# Building a Binder for the Mixed Surface of IF-1

Some protein surfaces offer a binder one clear handle. This one offers a mixture. Strands on the target present greasy side chains such as Ile7, Met9, Val30 and Ile32, while acidic residues (Asp4, Asp5, Glu27, Glu31, Asp61) sit close by, and stretches of backbone are open to hydrogen bonds. A binder has to satisfy oil, charge and backbone together.

The target is translation initiation factor IF-1, a small bacterial protein that helps start protein synthesis on the ribosome. The binder is a 76-residue minibinder that makes contact through two helices and the loop between them. Everything said below about structure or binding is computed; none of it has been measured.

Target sequence: MSKDDIIEMDGVILKCQPGAIFLVKLENGVEILCHVSGNVRRNKIKIVIGDKVKVELSVYDLTKGRISYRY

Starting design: MNEKESSSSRRVARLIAILAAILAEVNKAMKKMKTPPKPFPPAFPDSPEEQAAYRVYVNKNLGEFLLKRLEKKLKS

This is the structural model for those sequences.
Amino acid sequence: MSKDDIIEMDGVILKCQPGAIFLVKLENGVEILCHVSGNVRRNKIKIVIGDKVKVELSVYDLTKGRISYRY
Amino acid sequence: MNEKESSSSRRVARLIAILAAILAEVNKAMKKMKTPPKPFPPAFPDSPEEQAAYRVYVNKNLGEFLLKRLEKKLKS
Repeated sequence: MSKDDIIEMDGVILKCQPGAIFLVKLENGVEILCHVSGNVRRNKIKIVIGDKVKVELSVYDLTKGRISYRY
Repeated sequence: MNEKESSSSRRVARLIAILAAILAEVNKAMKKMKTPPKPFPPAFPDSPEEQAAYRVYVNKNLGEFLLKRLEKKLKS
């Protein structure tokens, strides 16, 4: 995703799936499956249910979310 | 950062335009759908119709929320 084509949104982790895939409840209540960013993976940041996260969404398809930061 | 204000406004305006166009296509797709939009990602394996319903649901509801937010940003 280009930085010019993303929208950032906060969310909360609801469920964890294999492969570092997370169900995230966004600020408006919509739930999407997100993967972690390469930066989060490289820094070995552990994300668990209940964590508040920042999600980067593609403006072209808002179902494509990437977790970029854990609060 | 003050030096980024005009650049940020252009980016926000660009995002608004793209999002509005996406919402127009989503609304067209909803009119053609036989399967109601889904609020939750389908379990696997999904049919193409179920995947489309999920995509429409998310882009409609999240897109409208984000459009409102971005428009408020641009006005302020």

In the starting model, helix 1 lays Leu15, Ile18 and Leu19 near the target's Val59, with Arg11 and Arg14 reaching its Lys3 to Ile6 stretch. Helix 2 supplies most of the remaining contacts. Each variant below changes the incumbent, the best design so far.

## 1. I18Y, I22M and V58D

Does the I18Y, I22M, V58D variant outperform the incumbent at binding? No, it is predicted to underperform by a wide margin, and the incumbent stays. On helix 1, Ile18 packs against the target's Val59 and Tyr60, and Ile22 grazes the same pair. On helix 2, Val58 nestles among Val30, Ile32, Leu62 and Thr63. With the substitutions, the model finds no trustworthy pose, so no new contacts can be read. One likely problem is Asp58, which places a negative charge among greasy residues and near the target's Glu31.

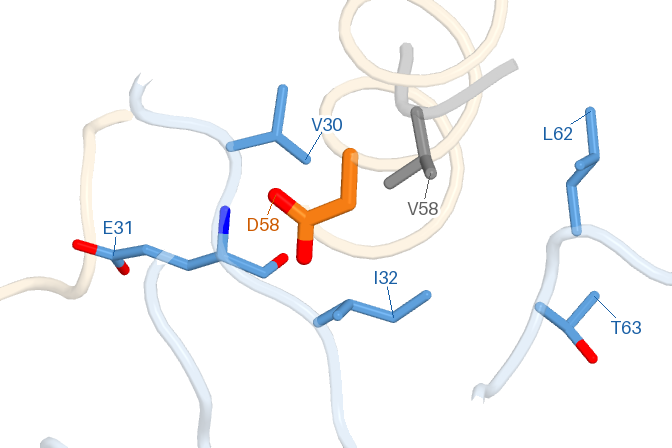
Close-up of V58D, with the old side chain in gray, the new one in orange, and target residues Val30, Glu31, Ile32, Leu62 and Thr63 in blue. In every panel, a dashed line is a polar contact in that particular model; the text counts only contacts that most of the models share.

## 2. R55T and G63M

Do R55T and G63M together weaken or strengthen binding to the target? They are predicted to weaken it severely, so the incumbent stands. Both positions are on helix 2. Arg55 forms a salt bridge with the target's Asp61 and packs on Thr63; Thr55 keeps only the Thr63 contact. Gly63 merely brushes the target's Leu62, whereas Met63 packs on it. Elsewhere, Leu15 loses Val59, and Pro41 loses Leu23 and Leu33. Methionine is far bulkier than glycine, which may be what disturbs these neighbors, though the pair can't be separated here.

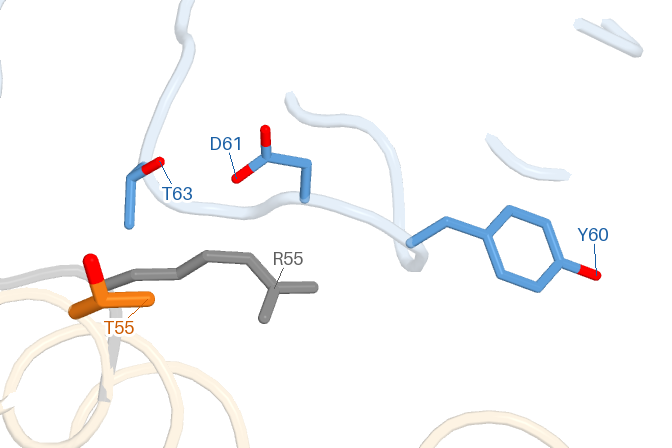
Close-up of R55T with target residues Tyr60, Asp61 and Thr63.

## 3. Y54F, R55I and N59T

Is binding to the target preserved, improved or reduced following Y54F, R55I and N59T? The prediction is a large reduction, and nothing carries forward. All three residues face the target from helix 2: Tyr54 packs on Thr63, Arg55 pairs with Asp61, and Asn59 hydrogen-bonds to Asp61 and to the backbone of Leu62. The variant's pose is too uncertain to show what replaces them. Ile55 may contribute, since it swaps a positive charge for a greasy side chain beside an acidic residue, but three simultaneous edits leave the cause open.

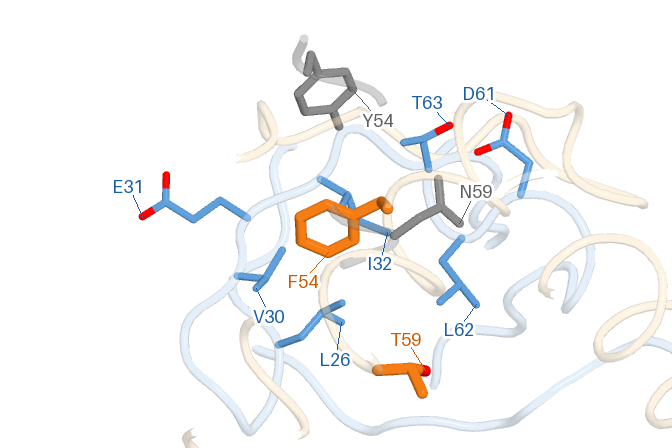
Close-up of Y54F and N59T, the variant laid onto the earlier design's pose, with target residues Leu26, Val30, Glu31, Ile32, Asp61, Leu62 and Thr63.

## 4. N59H and L62W

In which direction do N59H and L62W shift affinity for the target? Sharply downward, according to the prediction, so the incumbent is unchanged. On helix 2, His59 gives up Asn59's contacts with Asp61 and packs on the target's Leu62 instead. Trp62 keeps all of Leu62's partners (the target's Met9, Leu26, Leu57 and Leu62) and adds Val30. Arg11, Phe44 and Tyr54 pick up contacts, while Arg11, Arg14 and Pro41 each lose one. With gains and losses this mixed, the contacts don't account for so large a drop.

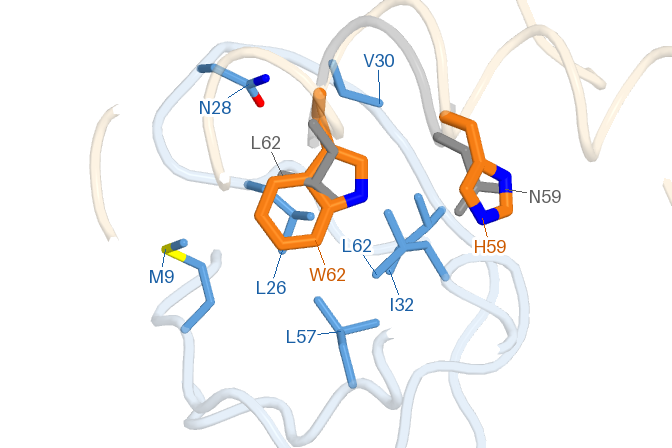
Close-up of L62W and N59H with target residues Met9, Leu26, Asn28, Val30, Ile32, Leu57 and Leu62.

## 5. F40V, R55T and L62N

Does the F40V, R55T, L62N variant outperform the incumbent? No, the two are predicted to perform about alike, and the incumbent is kept. In the loop, Val40 only grazes Glu31, where Phe40 packs on it. On helix 2, Thr55 again drops the salt bridge to Asp61. Asn62 trades greasy contacts with the target's Met9, Leu26 and Leu57 for hydrogen bonds to Asn28 and the backbone of Leu62, plus packing on Val30. Those new polar contacts may offset what is lost, here and at the other two positions.

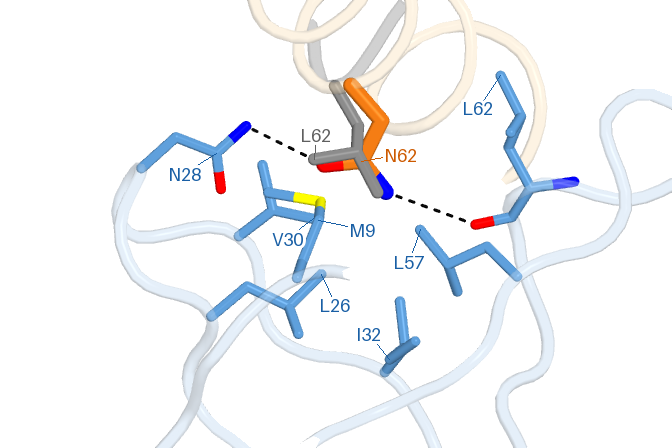
Close-up of L62N with target residues Met9, Leu26, Asn28, Val30, Ile32, Leu57 and Leu62.

## 6. P41M, N59F and N61Q

Do P41M, N59F and N61Q weaken or strengthen binding? They are predicted to weaken it, and the incumbent remains. In the loop, Met41 keeps Pro41's contact with Leu23 but loses Leu33. On helix 2, Gln61 preserves the hydrogen bond that the binder's own backbone makes to Asn28. Phe59 replaces Asn59's hydrogen bonds with packing on the target's Tyr60, Asp61 and Leu62. A greasy ring is a poor match for charged Asp61, which may explain part of the loss.

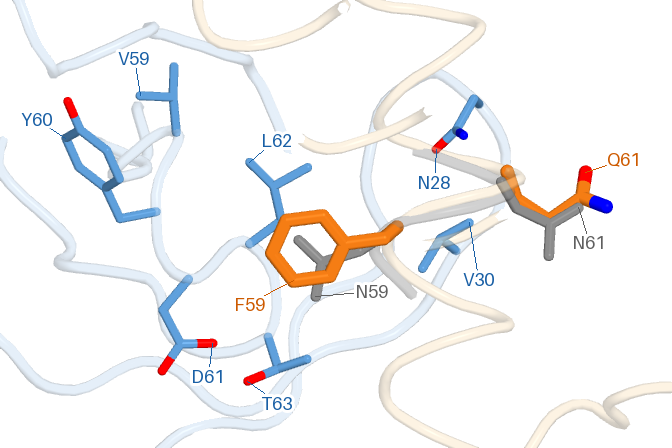
Close-up of N59F and N61Q with target residues Asn28, Val30, Val59, Tyr60, Asp61, Leu62 and Thr63.

## 7. N59T, L62N and K72R

Is binding preserved, improved or reduced following N59T, L62N and K72R? It is predicted to improve, so all three substitutions carry forward into a new incumbent. Thr59 now barely meets the target's Leu62 and Thr63, giving up Asn59's hydrogen bonds. Asn62 again bonds to Asn28 and the backbone of Leu62 while packing on Val30 and Leu62. Residue 72, far along helix 2, has no steady target contact before or after. Arg55 gains a hydrogen bond to Thr63, though a few contacts from Arg11, Leu15 and Pro41 disappear. Asn62's polar contacts plausibly help, but the gain belongs to the set.

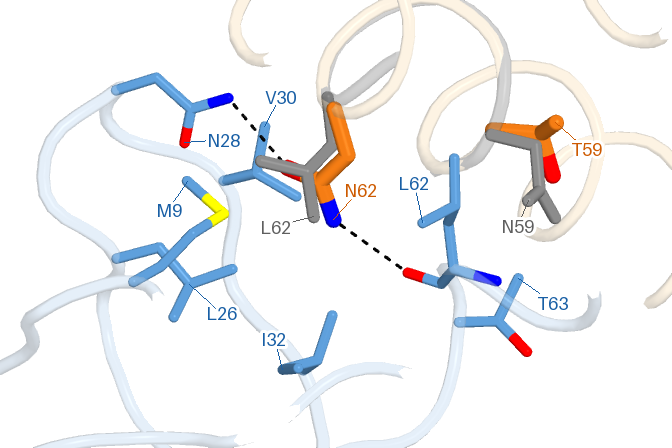
Close-up of L62N and N59T with target residues Met9, Leu26, Asn28, Val30, Ile32, Leu62 and Thr63.

## 8. Y54I, R69Y and L70V

In which direction do Y54I, R69Y and L70V shift affinity? The prediction points steeply downward, and the incumbent holds. In this incumbent, Tyr54 hydrogen-bonds to the backbone of Glu31. Arg69, further along helix 2, forms a salt bridge with Glu27 and a hydrogen bond to the backbone of Glu8, while Leu70 just grazes Ile7. The altered complex has no dependable pose. Tyr69 carries no positive charge to pair with Glu27, a likely contributor.

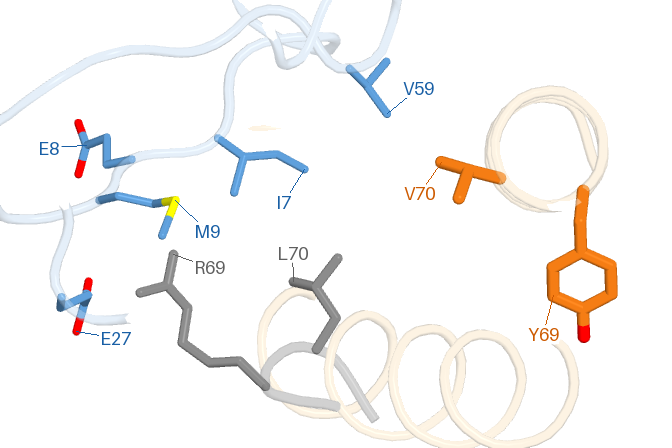
Close-up of R69Y and L70V, the variant laid onto the earlier design's pose, with target residues Ile7, Glu8, Met9, Glu27 and Val59.

## 9. P41S, N61T and G63A

Does the P41S, N61T, G63A variant outperform the incumbent? No, it is predicted to bind about equally well, so the incumbent stays. Ser41, in the loop, loses Pro41's packing on Leu23. On helix 2, Thr61 still packs on Val30 but no longer has the backbone hydrogen bond to Asn28, and Asn62 loses its own Val30 contact. Ala63 touches the target's Leu62 as lightly as Gly63 does. The contact list shows losses without a compensating gain, so it doesn't explain the even result.

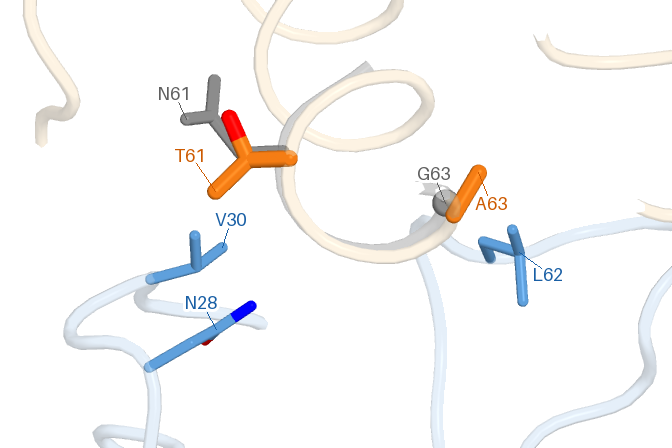
Close-up of N61T and G63A with target residues Asn28, Val30 and Leu62.

## 10. R11F, V58W and R69W

Do R11F, V58W and R69W weaken or strengthen binding? They are predicted to weaken it drastically, and none is kept. Arg11, on helix 1, hydrogen-bonds to the backbone of Ile6; Phe11 packs on Asp4 and Asp5 instead. On helix 2, Trp58 drops Val30 and reaches Leu23 and Glu31, while Trp69 exchanges Arg69's polar contacts for packing on Ile7. The whole binder shifts, and Arg14 loses its salt bridge with Asp5. Replacing two arginines with aromatics removes positive charge from an acidic neighborhood, a probable part of the cost.

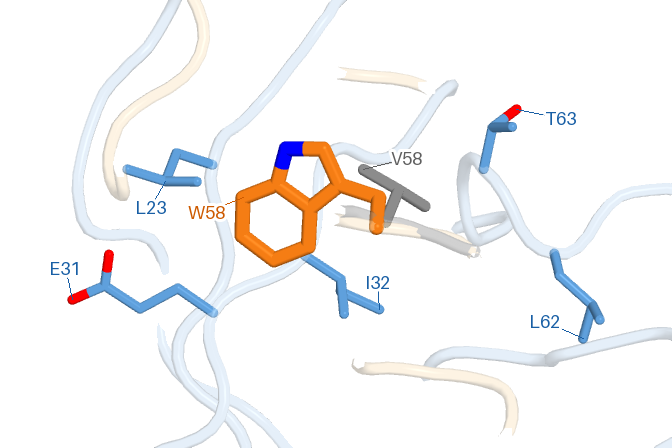
Close-up of V58W, the old binder laid onto the new pose, with target residues Leu23, Glu31, Ile32, Leu62 and Thr63.

## 11. R55I and V58A

Is binding preserved, improved or reduced following R55I and V58A? It is predicted to be greatly reduced, leaving the incumbent in place. On helix 2, Ile55 still packs on Thr63 but loses Arg55's salt bridge with Asp61 and hydrogen bond to Thr63. Ala58 keeps Thr63 but no longer reaches Val30 or Ile32. Leu66 and Leu70 each gain a greasy contact, while Ile18 and Asn62 each lose one. As before, Ile55 sets a greasy side chain near an acid, which may hurt, but V58A could share the blame.

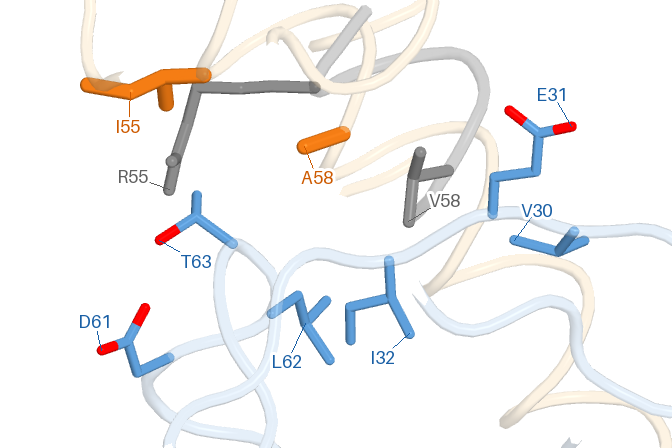
Close-up of V58A and R55I with target residues Val30, Glu31, Ile32, Asp61, Leu62 and Thr63.

## 12. R14L, L19Q and L66I

In which direction do R14L, L19Q and L66I shift affinity? Strongly downward, by prediction, and the incumbent is retained. On helix 1, Arg14 forms a salt bridge with Asp5 and hydrogen-bonds to the backbone of Asp4, and Leu19 packs on Val59. On helix 2, Leu66 packs on Ile7 and Met9. No reliable pose emerges for the variant. Leu14 cannot pair with Asp5's charge, and that may matter, although the other two edits touch the greasy core as well.

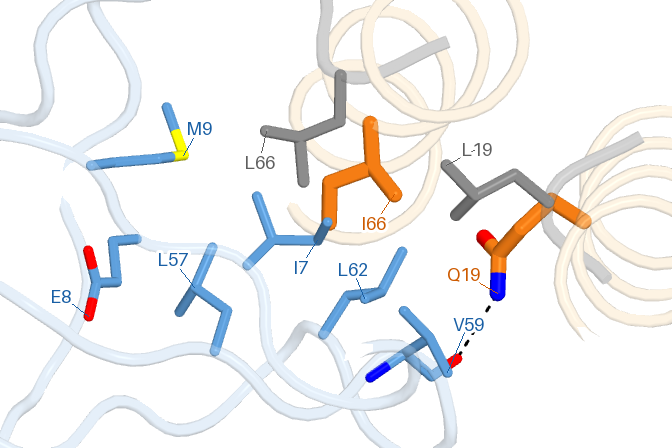
Close-up of L66I and L19Q with target residues Ile7, Glu8, Met9, Leu57, Val59 and Leu62.

## 13. I22A and Y54I

Does the I22A, Y54I variant outperform the incumbent? No, it is predicted to underperform, and the incumbent continues. Ile22, on helix 1, only grazes Val59, and Ala22 no longer touches the target steadily. On helix 2, Ile54 loses Tyr54's hydrogen bond to the backbone of Glu31 and finds no steady contact in exchange. Leu19 does gain packing on the target's Leu62. Isoleucine has no polar group to replace tyrosine's hydroxyl, a reasonable partial explanation.

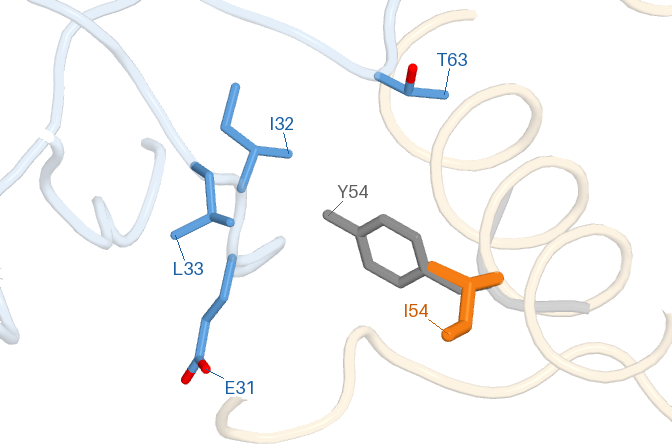
Close-up of Y54I with target residues Glu31, Ile32, Leu33 and Thr63.

## 14. T59L and R69Q

Do T59L and R69Q weaken or strengthen binding? The prediction is that they weaken it, so neither is adopted. Both lie on helix 2. Leu59 packs on the target's Leu62 and Thr63, which Thr59 barely meets. Gln69, however, only skims Glu27, without Arg69's salt bridge or its hydrogen bond to the backbone of Glu8. Glutamine is polar but uncharged, so the lost charge pairing may outweigh the extra packing.

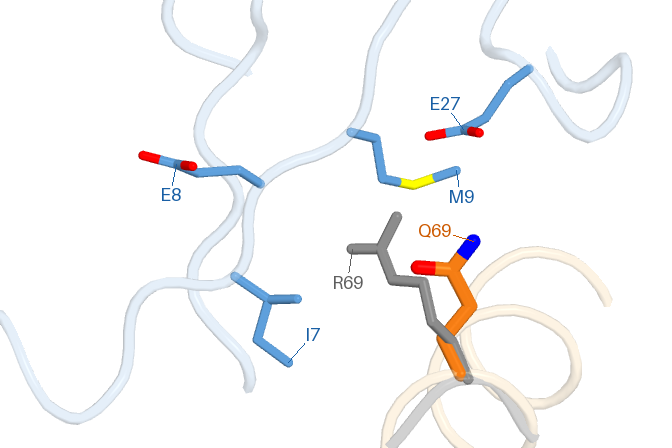
Close-up of R69Q with target residues Ile7, Glu8, Met9 and Glu27.

## 15. R55H and N62R

Is binding preserved, improved or reduced following R55H and N62R? A large reduction is predicted, and the incumbent is untouched. On helix 2, Arg55 engages Asp61 and Thr63, while Asn62 hydrogen-bonds to Asn28 and the backbone of Leu62. The variant's pose is too unsure to say what His55 and Arg62 do. Arginine is much larger than asparagine and charged, so it may not fit where Asn62 sits, but the two edits aren't tested apart.

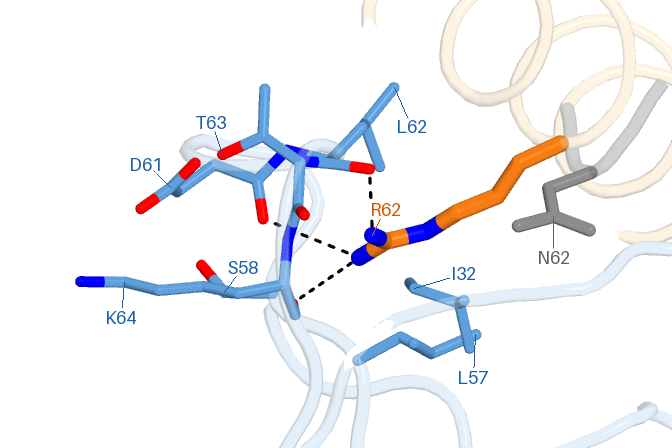
Close-up of N62R with target residues Ile32, Leu57, Ser58, Asp61, Leu62, Thr63 and Lys64.

## 16. E49A and V58A

In which direction do E49A and V58A shift affinity? Upward, by prediction, and both substitutions join the new incumbent. Residue 49, on helix 2, has no steady target contact in either version. Ala58 keeps Thr63 but gives up Val58's packing on Val30 and Ile32. Nearby, Phe40 regains Glu31, Pro41 regains Leu33, and Tyr57 regains Val30. The smaller alanine may leave room for these neighbors, but E49A could also contribute, and V58A fared badly alongside R55I.

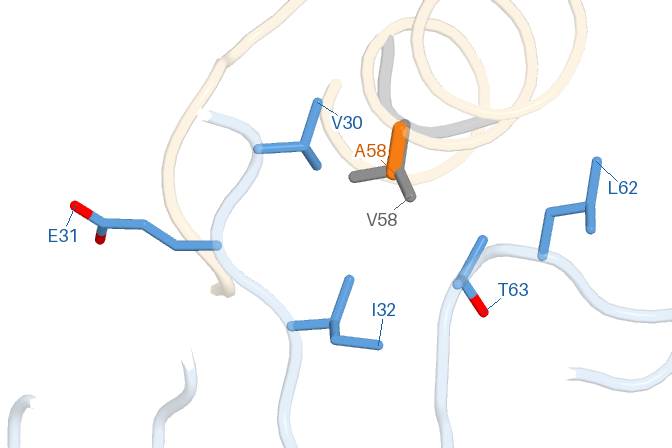
Close-up of V58A with target residues Val30, Glu31, Ile32, Leu62 and Thr63.

## 17. E25R and Y54F

Does the E25R, Y54F variant outperform the incumbent? No, it is predicted to fall far short, and the incumbent stays. Glu25, on helix 1, makes no steady target contact. Tyr54, on helix 2, hydrogen-bonds to the backbone of Glu31. The variant gives no pose firm enough to interpret. Phenylalanine keeps the ring but lacks the hydroxyl needed for that bond, which may be costly; the charge reversal at residue 25 is a second suspect.

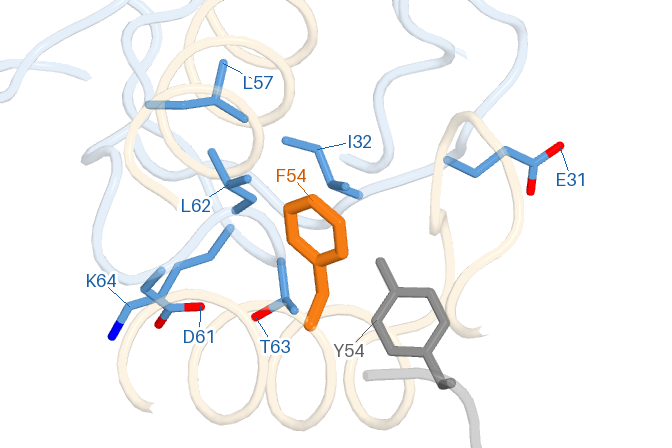
Close-up of Y54F, the variant laid onto the earlier design's pose, with target residues Glu31, Ile32, Leu57, Asp61, Leu62, Thr63 and Lys64.

## 18. A29I and Y54F

Do A29I and Y54F weaken or strengthen binding? They are predicted to weaken it badly, and the incumbent survives. Y54F returns, now with a different partner: Ala29, a residue without steady target contact, becomes the bulkier Ile29. Again the pose cannot be relied on. Losing Tyr54's hydroxyl, and with it the bond to Glu31's backbone, fits both results, but neither variant tests that loss alone.

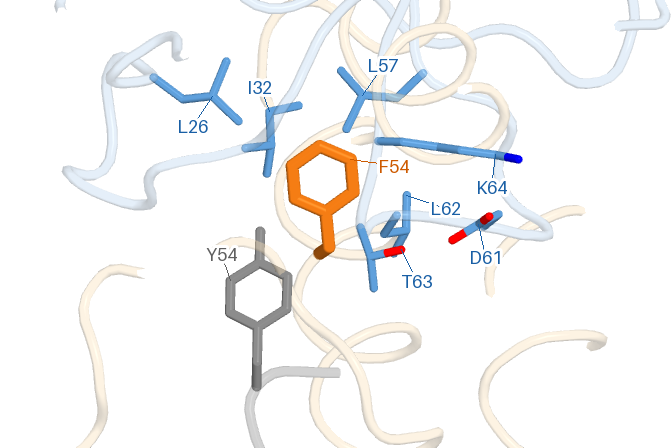
Close-up of Y54F, the variant laid onto the earlier design's pose, with target residues Leu26, Ile32, Leu57, Asp61, Leu62, Thr63 and Lys64.

## 19. N27R, G63A and L70F

Is binding preserved, improved or reduced following N27R, G63A and L70F? It is predicted to be reduced, and the incumbent is kept. Residue 27 has no steady target contact as Asn or Arg, and Ala63 skims the target's Leu62 just as Gly63 does. On helix 2, Phe70 packs on Ile7, which Leu70 only grazes. Meanwhile helix 1 loses Leu15 and Leu19 from Val59, and Ile18 from Tyr60. The bulkier Phe70 may gain its contact at helix 1's expense.

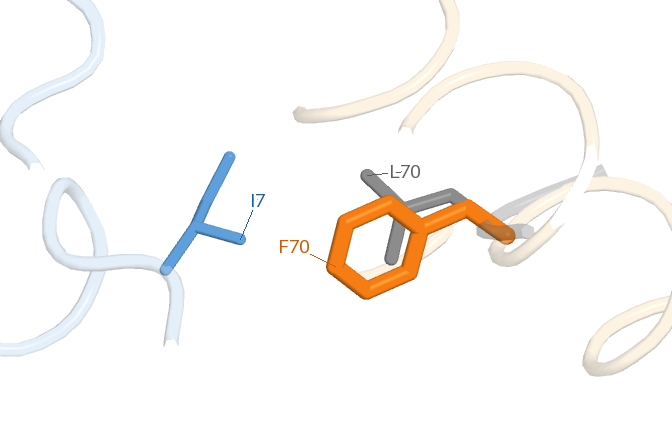
Close-up of L70F with target residue Ile7.

## The final design

The best design overall is the incumbent from variant 16. It differs from the start by E49A, N59T, V58A, L62N and K72R, and is predicted to bind better than the starting design, with a confidently modelled interface.

Final design: MNEKESSSSRRVARLIAILAAILAEVNKAMKKMKTPPKPFPPAFPDSPAEQAAYRVYATKNNGEFLLKRLERKLKS

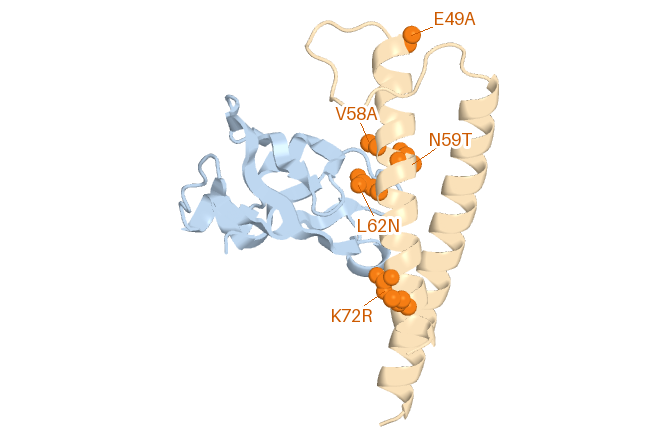
The whole final complex, with the target in pale blue, the binder in pale orange, and side chains that differ from the start as orange spheres.

## What this target wants from a binder

The predictions favor a greasy core framed by well-placed polar groups. On helix 1, Leu15, Ile18, Leu19 and Ile22 cover the target's Val59 and its surroundings; on helix 2, Leu66 covers Ile7 and Met9, and Phe65 packs on Met9, Glu27 and Asn28. Every variant that alters Ile18, Leu19, Ile22 or Leu66 is predicted to lose, though always with other edits present.

Around that core, positive charge looks valuable. Arg14 pairs with Asp5 and Arg69 with Glu27, and every variant replacing either is predicted to be weaker. Arg69 is the better supported, having failed as Tyr, Trp and Gln. Arg55 is less clear: Ile and His accompany large losses, yet Thr appears once in a variant that breaks even.

Two polar positions stand out. Tyr54 is best left alone, since Phe and Ile lose in every combination tried, consistent with a need for its hydroxyl near Glu31's backbone. At position 62, the predictions favor Asn, which bonds to Asn28 and the backbone of Leu62; variants with Trp or Arg there fare far worse.

Size and context matter too. Position 58 appears to suit a small, uncharged side chain: Ala is in the final design, while variants with Asp or Trp fail badly. Even so, Ala58 also appears in a losing variant, so it is no guarantee. At position 59, Thr is in the final design, while Phe and Leu appear only in weaker variants. The loop seems more forgiving, as changes to Phe40 and Pro41 appear in variants that break even.

The things to avoid, then, are acid in the greasy patch, greasy replacements for the arginines that face acids, and added bulk that earns one contact while disturbing others. Because the substitutions were always made in groups, these are leanings to test one at a time, not settled rules.